# Fitting a nanobody to a MarR family regulator

How do you grip a surface where small hydrophobic side chains lie among arginines and acidic residues? Covering the nonpolar parts means displacing water, while the charges beside them need either water or a partner. That is the problem posed by our target, a MarR family transcriptional regulator from Sphingomonadaceae.

Here is the target: MRNSAELLYGQDGPDQRASDVYRALPVKLHQTREAFANAFRPIFLQYDLTDPQWRVLRILGAVEEIDTAALAKRSLLLGPSLSRILRDLHERSLISRRTSEDDARRFFHAITAEGRSLIDKITPRFTPLYERIAEQMGEDEIATLNGLLDKVAAIVSAAGD

And here is our starting nanobody: QVQLVESGGGSVQAGGSLRLSCAASGYTKSLKYMGWFRQAPGKEREGVAALDVIILNRYYADSVKGRFTVSLDNAKNTVYLQMNSLKPEDTALYYCAAQDKNLPNELKDSNYAYWGQGTQVTVSA

Co-folded model of the target and the binder:
């Protein structure tokens, strides 16, 4: 009598639980990320921003100043992409730049009053979505999800080599 | 062991501004949140503002939204509280606090393991 695993998967009957979990998880994360992006895109477009530009602005709104290398790390952007974003935001007077006193090739970035004003206009526009989530998911459920995402990220980063 | 040292407290007339600083030292790489709490005489300590020091999300009590801003000096492990449009009701002893766990309710004082000594803020009518 053939066991159920052989009938479903044939001679390739790999460890189905581990394979399915890994294959499903990246797709679920991508789909969830895209759901948030689709919800936010109309808001960003009203202020002539892209998602990566908003990400940089948000970080600069939370720090006093930050150098380019640290900003790339915190924003999860590659150097060339970040450089284009910083140039664009600077040309719009949303951020300022200064050179380091110790190294003229090192730049520090900070948000301007205009940039902070823009953040203050945009941030409340996200409230309806987060209120909808809060009505359907409790605080403990959200905290658990965030903790599990942190754990997955740590495991994947360590297992990468 | 994390040590927190506040500064910047003082007296100001209503409508004025003050900026508090909180310098963190010691084992700071494990920190997840840094926040500001306040306690008026005879009242329970309440959360004012907090910052997730990893992803840089900011959290505020409803009573201070639009008037107070929390920010990080990324290089110095220092968190600031910029307090604008101050009211007599903002008079309190202000504490810096930090936590190294990802616990729910970023403004709940029992979630915070490390505390500063406090700095007094007094707002005159």

Every structure and binding effect here comes from computer prediction, with nothing measured. Numbering runs sequentially along each chain, without an antibody scheme.

At the outset, the binder's CDR2 loop lies against target Arg58 through Ala62 and Arg74. Its framework meets target Glu64, and CDR3 reaches target Ala143 and Asp150. Each mutant carries replacements in the best binder so far, which we call the incumbent.

## 1. L51V and L56M

We begin in CDR2, where binder Leu51 only grazes target Ala62. Binder Leu56 rests against target Ile59, Ala62 and Arg74, and its backbone hydrogen-bonds to target Arg58.

Predicted affinity falls. No reliable pose emerges, and we cannot separate the effects of the two replacements.

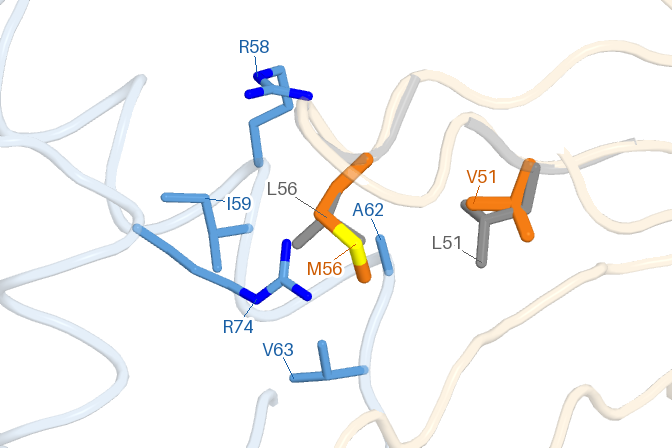
L56M and L51V, overlaid on the earlier pose near target Ile59, Ala62 and Arg74, with old side chains gray, new ones orange and target residues blue. Each close-up shows one of several predicted models, with close polar atoms joined by dashes; the text goes by what most predictions agree on, which may be fewer bonds.

## 2. L56F

Now binder Leu56 alone changes, offering an aromatic ring to target Ile59, Ala62 and Arg74.

This is expected to hurt, and the binder's placement becomes uncertain. Phenylalanine is hydrophobic too, so shape probably matters here.

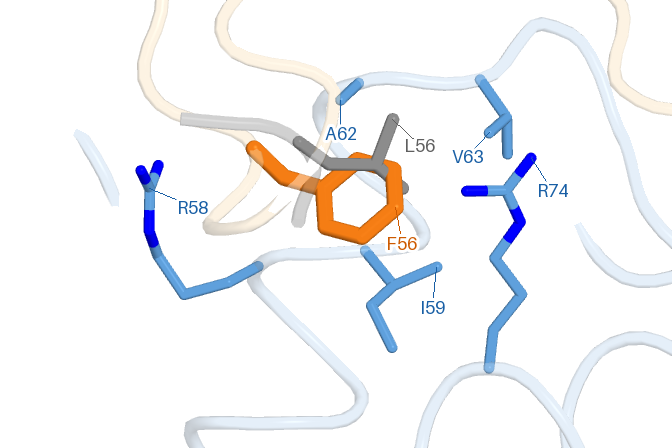
L56F beside target Ile59, Ala62 and Arg74.

## 3. R58T

The binder has its own Arg58, which hydrogen-bonds to the backbone of target Gly61, touches Ala62 and sits near the similarly charged Arg116. Threonine is shorter and neutral.

Predicted affinity decreases, with no dependable pose to inspect. Whatever removing the charge may offer, it apparently does not suffice with threonine.

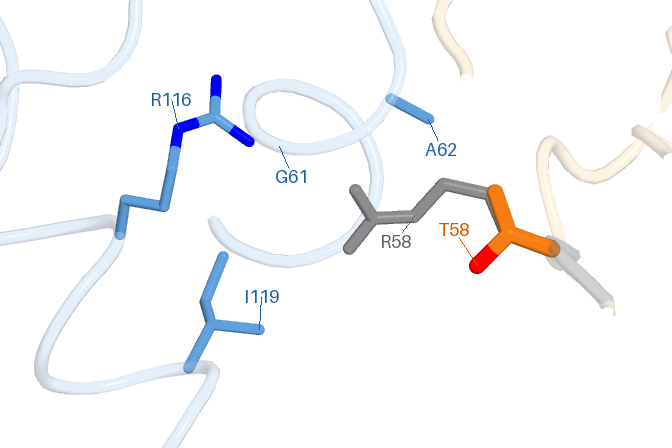
R58T, overlaid on the earlier pose near target Gly61, Ala62 and Arg116.

## 4. L56V

What about a smaller side chain against target Ile59, Ala62 and Arg74? Binder Leu56 becomes valine, one carbon shorter.

Predicted affinity falls. The new contacts are unresolved, but valine may lack the reach to cover this patch.

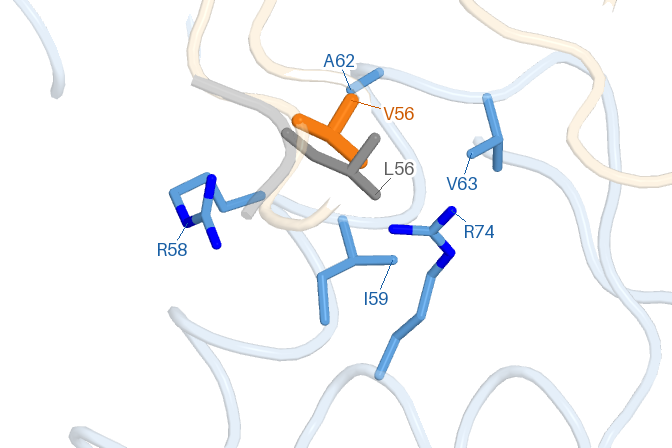
L56V, overlaid on the earlier pose near target Ile59, Ala62 and Arg74.

## 5. I55F and L56E

Binder Ile55 and Leu56 both hydrogen-bond to target Arg58 through their backbones. The first becomes aromatic, and the second becomes an acid near target Arg74.

The pair is expected to hurt, and no trustworthy pose results. Burying a carboxylate against target Ile59 could cost more than nearby arginines repay, though the ring may contribute.

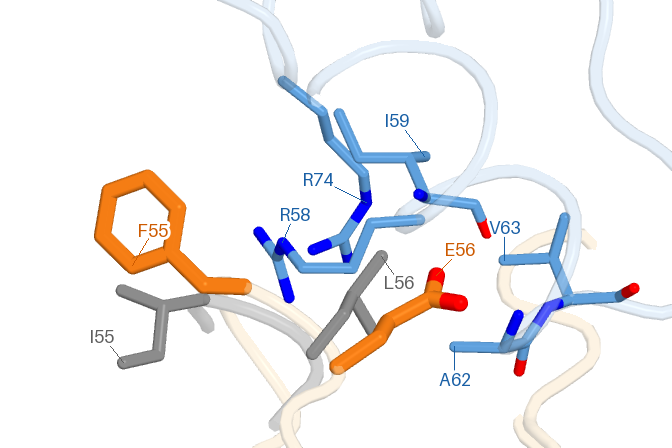
L56E and I55F, overlaid on the earlier pose near target Arg58, Ile59 and Arg74.

## 6. V53P and P104T

One proline comes in and another goes out. Binder Val53 uses its backbone to hydrogen-bond to target Arg74, while binder Pro104 leans on target Ala143.

Predicted affinity decreases, and the complex is poorly defined. Proline might distort CDR2, but either replacement could be responsible.

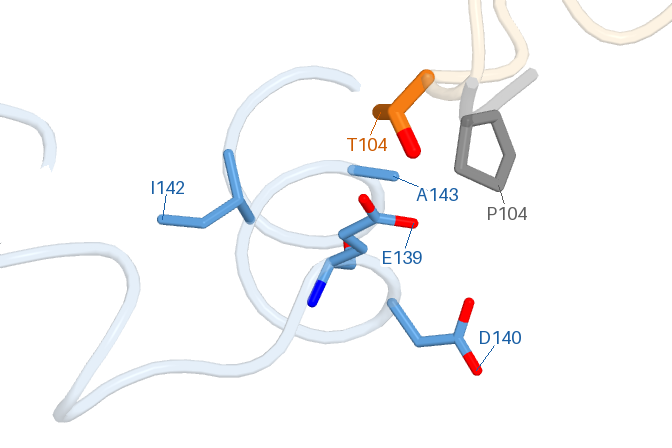
P104T, overlaid on the earlier pose near target Glu139 and Ala143.

## 7. N57T and P104Y

Binder Asn57, hydrogen-bonded to target Arg58, becomes threonine. Binder Pro104, against target Ala143, becomes tyrosine.

Predicted affinity rises, giving us a new incumbent. Thr57 hardly reaches target Arg58, but Tyr104 lies against target Glu139, and binder Leu56 gains contact with target Val63. Added packing may outweigh the lost hydrogen bond, although neither replacement can take the credit alone.

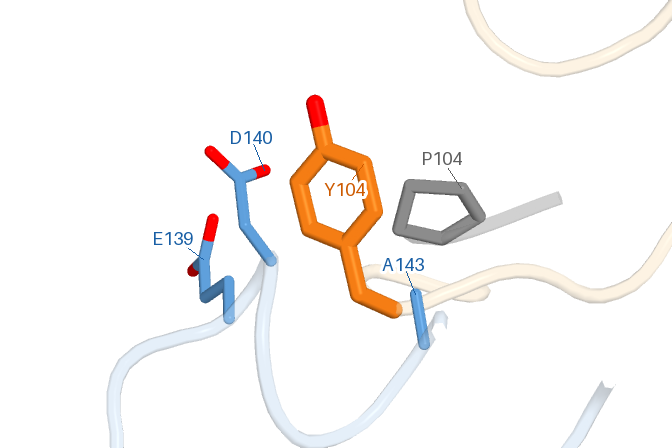
P104Y beside target Glu139, Asp140 and Ala143.

## 8. L56M and Y104K

Binder Leu56, whose patch now includes target Val63, becomes methionine. Binder Tyr104, beside target Glu139, becomes lysine.

Predicted affinity falls sharply. You might imagine a salt bridge from the lysine, but we have no credible pose to support one. Methionine's flexibility may be a liability, though its effect is not isolated.

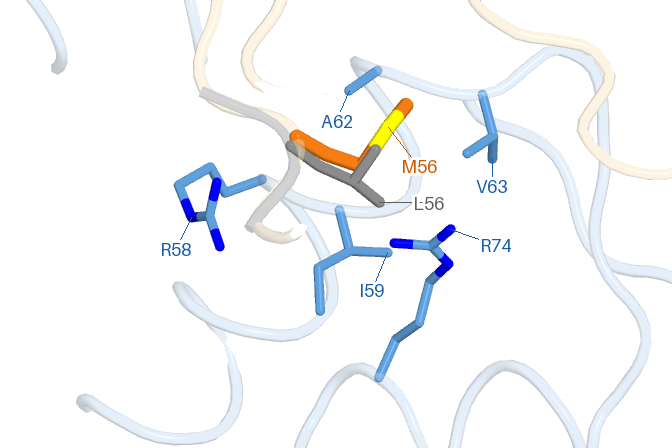
L56M, overlaid on the earlier pose near target Ile59, Val63 and Arg74.

## 9. R58T and Y104N

Two large binder residues become small and polar: Arg58, against target Gly61 and Ala62, and Tyr104, against target Glu139.

This is expected to hurt badly, and the binding geometry is left uncertain. R58T is unfavorable by itself in mutant 3, so it plausibly contributes here.

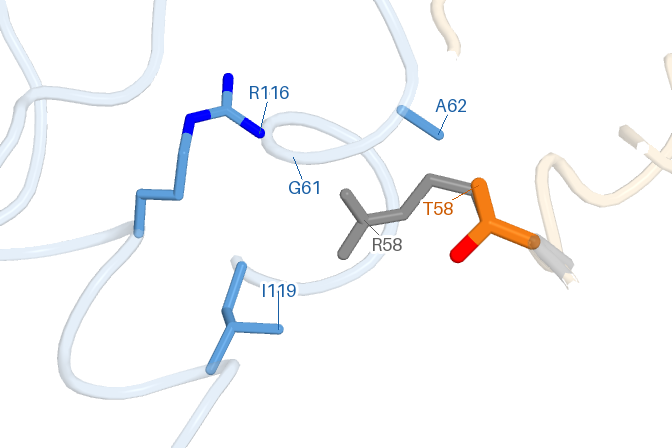
R58T, overlaid on the earlier pose near target Gly61, Ala62 and Arg116.

## 10. V53T and L56M

Binder Val53, whose backbone bonds to target Arg74, trades a methyl for a hydroxyl. Methionine replaces binder Leu56 on the patch around target Ile59.

We see a large decrease in predicted affinity and no convincing pose. Every mutant carrying L56M so far fares poorly, which casts suspicion on methionine, though it always has company.

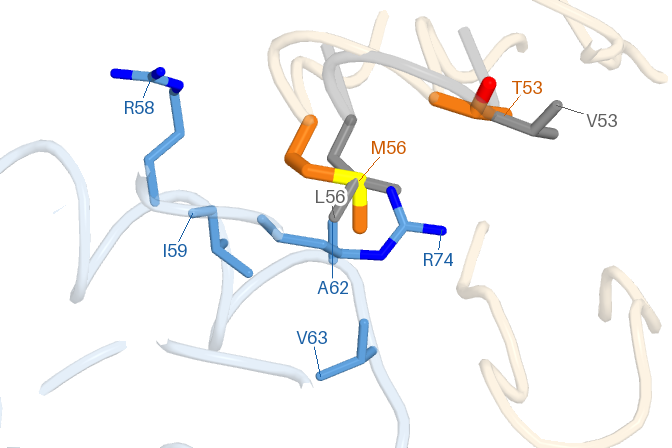
L56M and V53T beside target Ile59, Val63 and Arg74.

## 11. L56F and R58K

Phenylalanine replaces binder Leu56 on that same patch. Binder Arg58, bonded to target Gly61, becomes lysine and keeps its charge.

Predicted affinity falls steeply, and contacts cannot be assigned with confidence. Since L56F is unfavorable alone, we learn little about lysine.

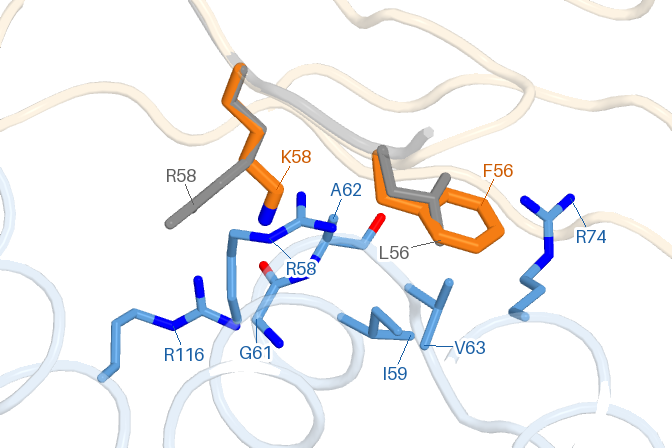
L56F and R58K, overlaid on the earlier pose near target Ile59, Gly61 and Arg116.

## 12. R58Q

Binder Arg58, touching target Gly61 and Ala62 near Arg116, now becomes glutamine, a neutral amide.

Predicted affinity increases, and this mutant becomes the incumbent. Gln58 keeps both the Gly61 hydrogen bond and the Ala62 packing, although binder Leu56 loses its own contact with Ala62. The likely benefit is relief from repulsion by target Arg116, with a side chain that still fits.

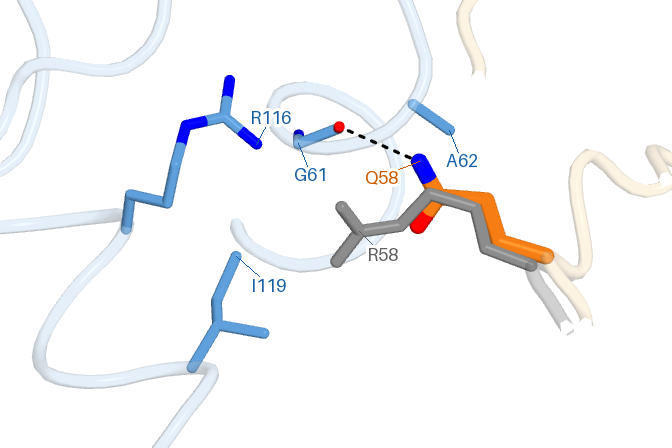
R58Q beside target Gly61, Ala62 and Arg116.

## 13. I55Q, T57F and Y104Q

Three binder residues change together. Ile55 bonds through its backbone to target Arg58, Thr57 just brushes that arginine, and Tyr104 rests on target Glu139.

The combination is expected to help, and we carry all three forward. Gln55 retains the backbone bond, Phe57 packs against target Arg58, and Gln104 contacts target Ala143. Aromatic rings often pair well with arginine, an appealing explanation that this mutant cannot isolate.

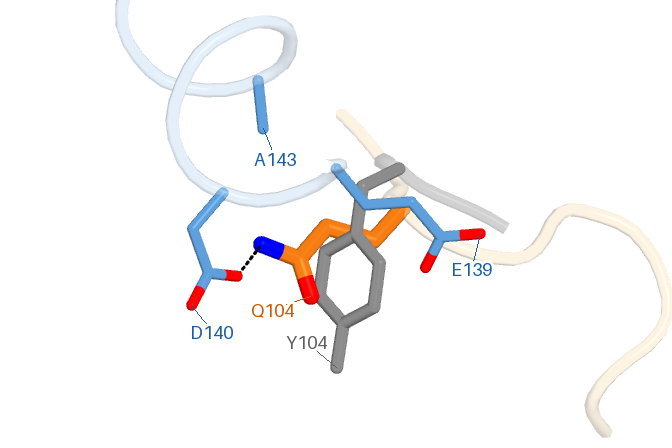
Y104Q beside target Glu139, Asp140 and Ala143.

## 14. Q55T

Binder Gln55 engages target Arg58 through its backbone. What happens if its side chain becomes threonine?

Predicted affinity decreases greatly. Yet the backbone bond survives, so the contacts do not explain the loss.

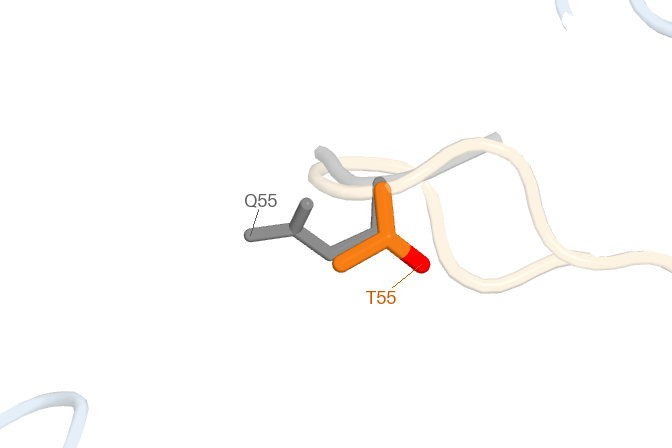
Q55T, with no target residue close enough to be drawn.

## 15. K32H, F57Q and Q104H

In the incumbent, Lys32 of CDR1 forms a salt bridge with target Asp150. Binder Phe57 lies against target Arg58, and binder Gln104 against target Ala143.

Replacing all three is expected to hurt. His32 has no stable target contact and Gln57 scarcely meets Arg58, while His104 still touches Ala143. The lost salt bridge and ring packing are both plausible causes.

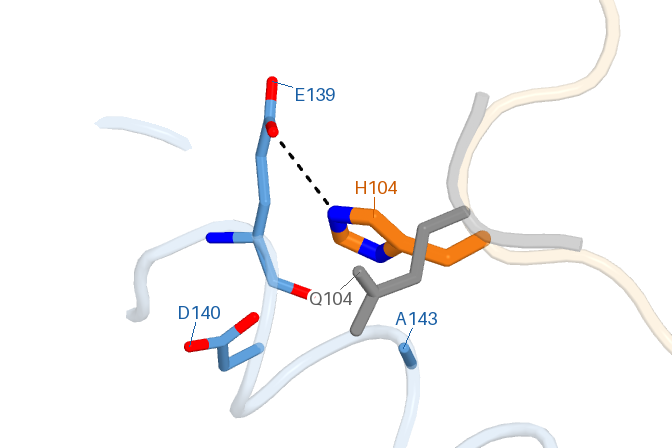
Q104H beside target Glu139, Asp140 and Ala143.

## 16. Q58V

Binder Gln58 hydrogen-bonds to target Gly61 and sits against Ala62. Valine offers a short, nonpolar side chain.

Predicted affinity is essentially unchanged, so the incumbent keeps glutamine. Val58 retains the packing without the hydrogen bond, suggesting that the bond is dispensable. Short reach alone therefore cannot explain the result with similarly sized threonine, whose hydroxyl perhaps suits Ala62 less well.

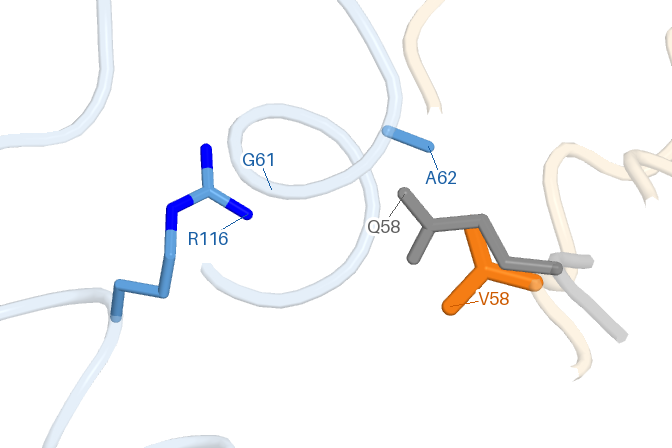
Q58V beside target Gly61, Ala62 and Arg116.

## What this target wants

The best design overall is mutant 13, which differs from the start by I55Q, N57F, R58Q and P104Q. Its predicted affinity is far higher than the starting design's, and its modelled interface carries moderate confidence.

Here is its sequence: QVQLVESGGGSVQAGGSLRLSCAASGYTKSLKYMGWFRQAPGKEREGVAALDVIQLFQYYADSVKGRFTVSLDNAKNTVYLQMNSLKPEDTALYYCAAQDKNLQNELKDSNYAYWGQGTQVTVSA

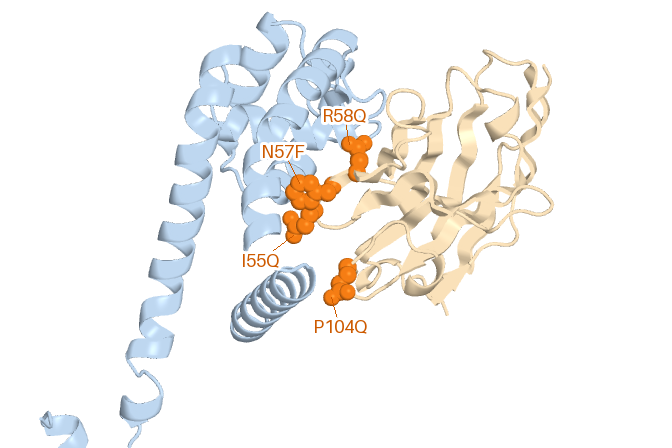
The final complex, with the target pale blue, the binder pale orange and side chains that differ from the start as orange spheres.

So what should you take away? The predictions favor a CDR2 whose backbone, from positions 53 to 56, hydrogen-bonds to target Arg74 and Arg58. They favor leucine at binder position 56, against target Ile59, Val63, Arg74 and, in the final model, Ala62 again. At binder position 58 they prefer a neutral side chain that packs against Ala62, with glutamine and valine about equal.

Glutamine is strongly preferred to threonine at binder position 55, for reasons we cannot see. Binder Phe57 against target Arg58, Lys32 paired with target Asp150, and Gln104 on target Ala143 are supported only by combined replacements.

The framework contributes too, although no mutant tests it. Binder Arg19, Ser71, Leu72 and Tyr80 gather around target Glu64, and binder Asn74 meets target Ile66 and Arg74. Also untested is the hydrogen bond from Asn102 in CDR3 to target Asp150.

Finally, the predictions argue against exchanging binder Leu56, even for the other hydrophobic residues tried, against threonine at binder positions 55 and 58, and probably against a positive charge facing target Arg116.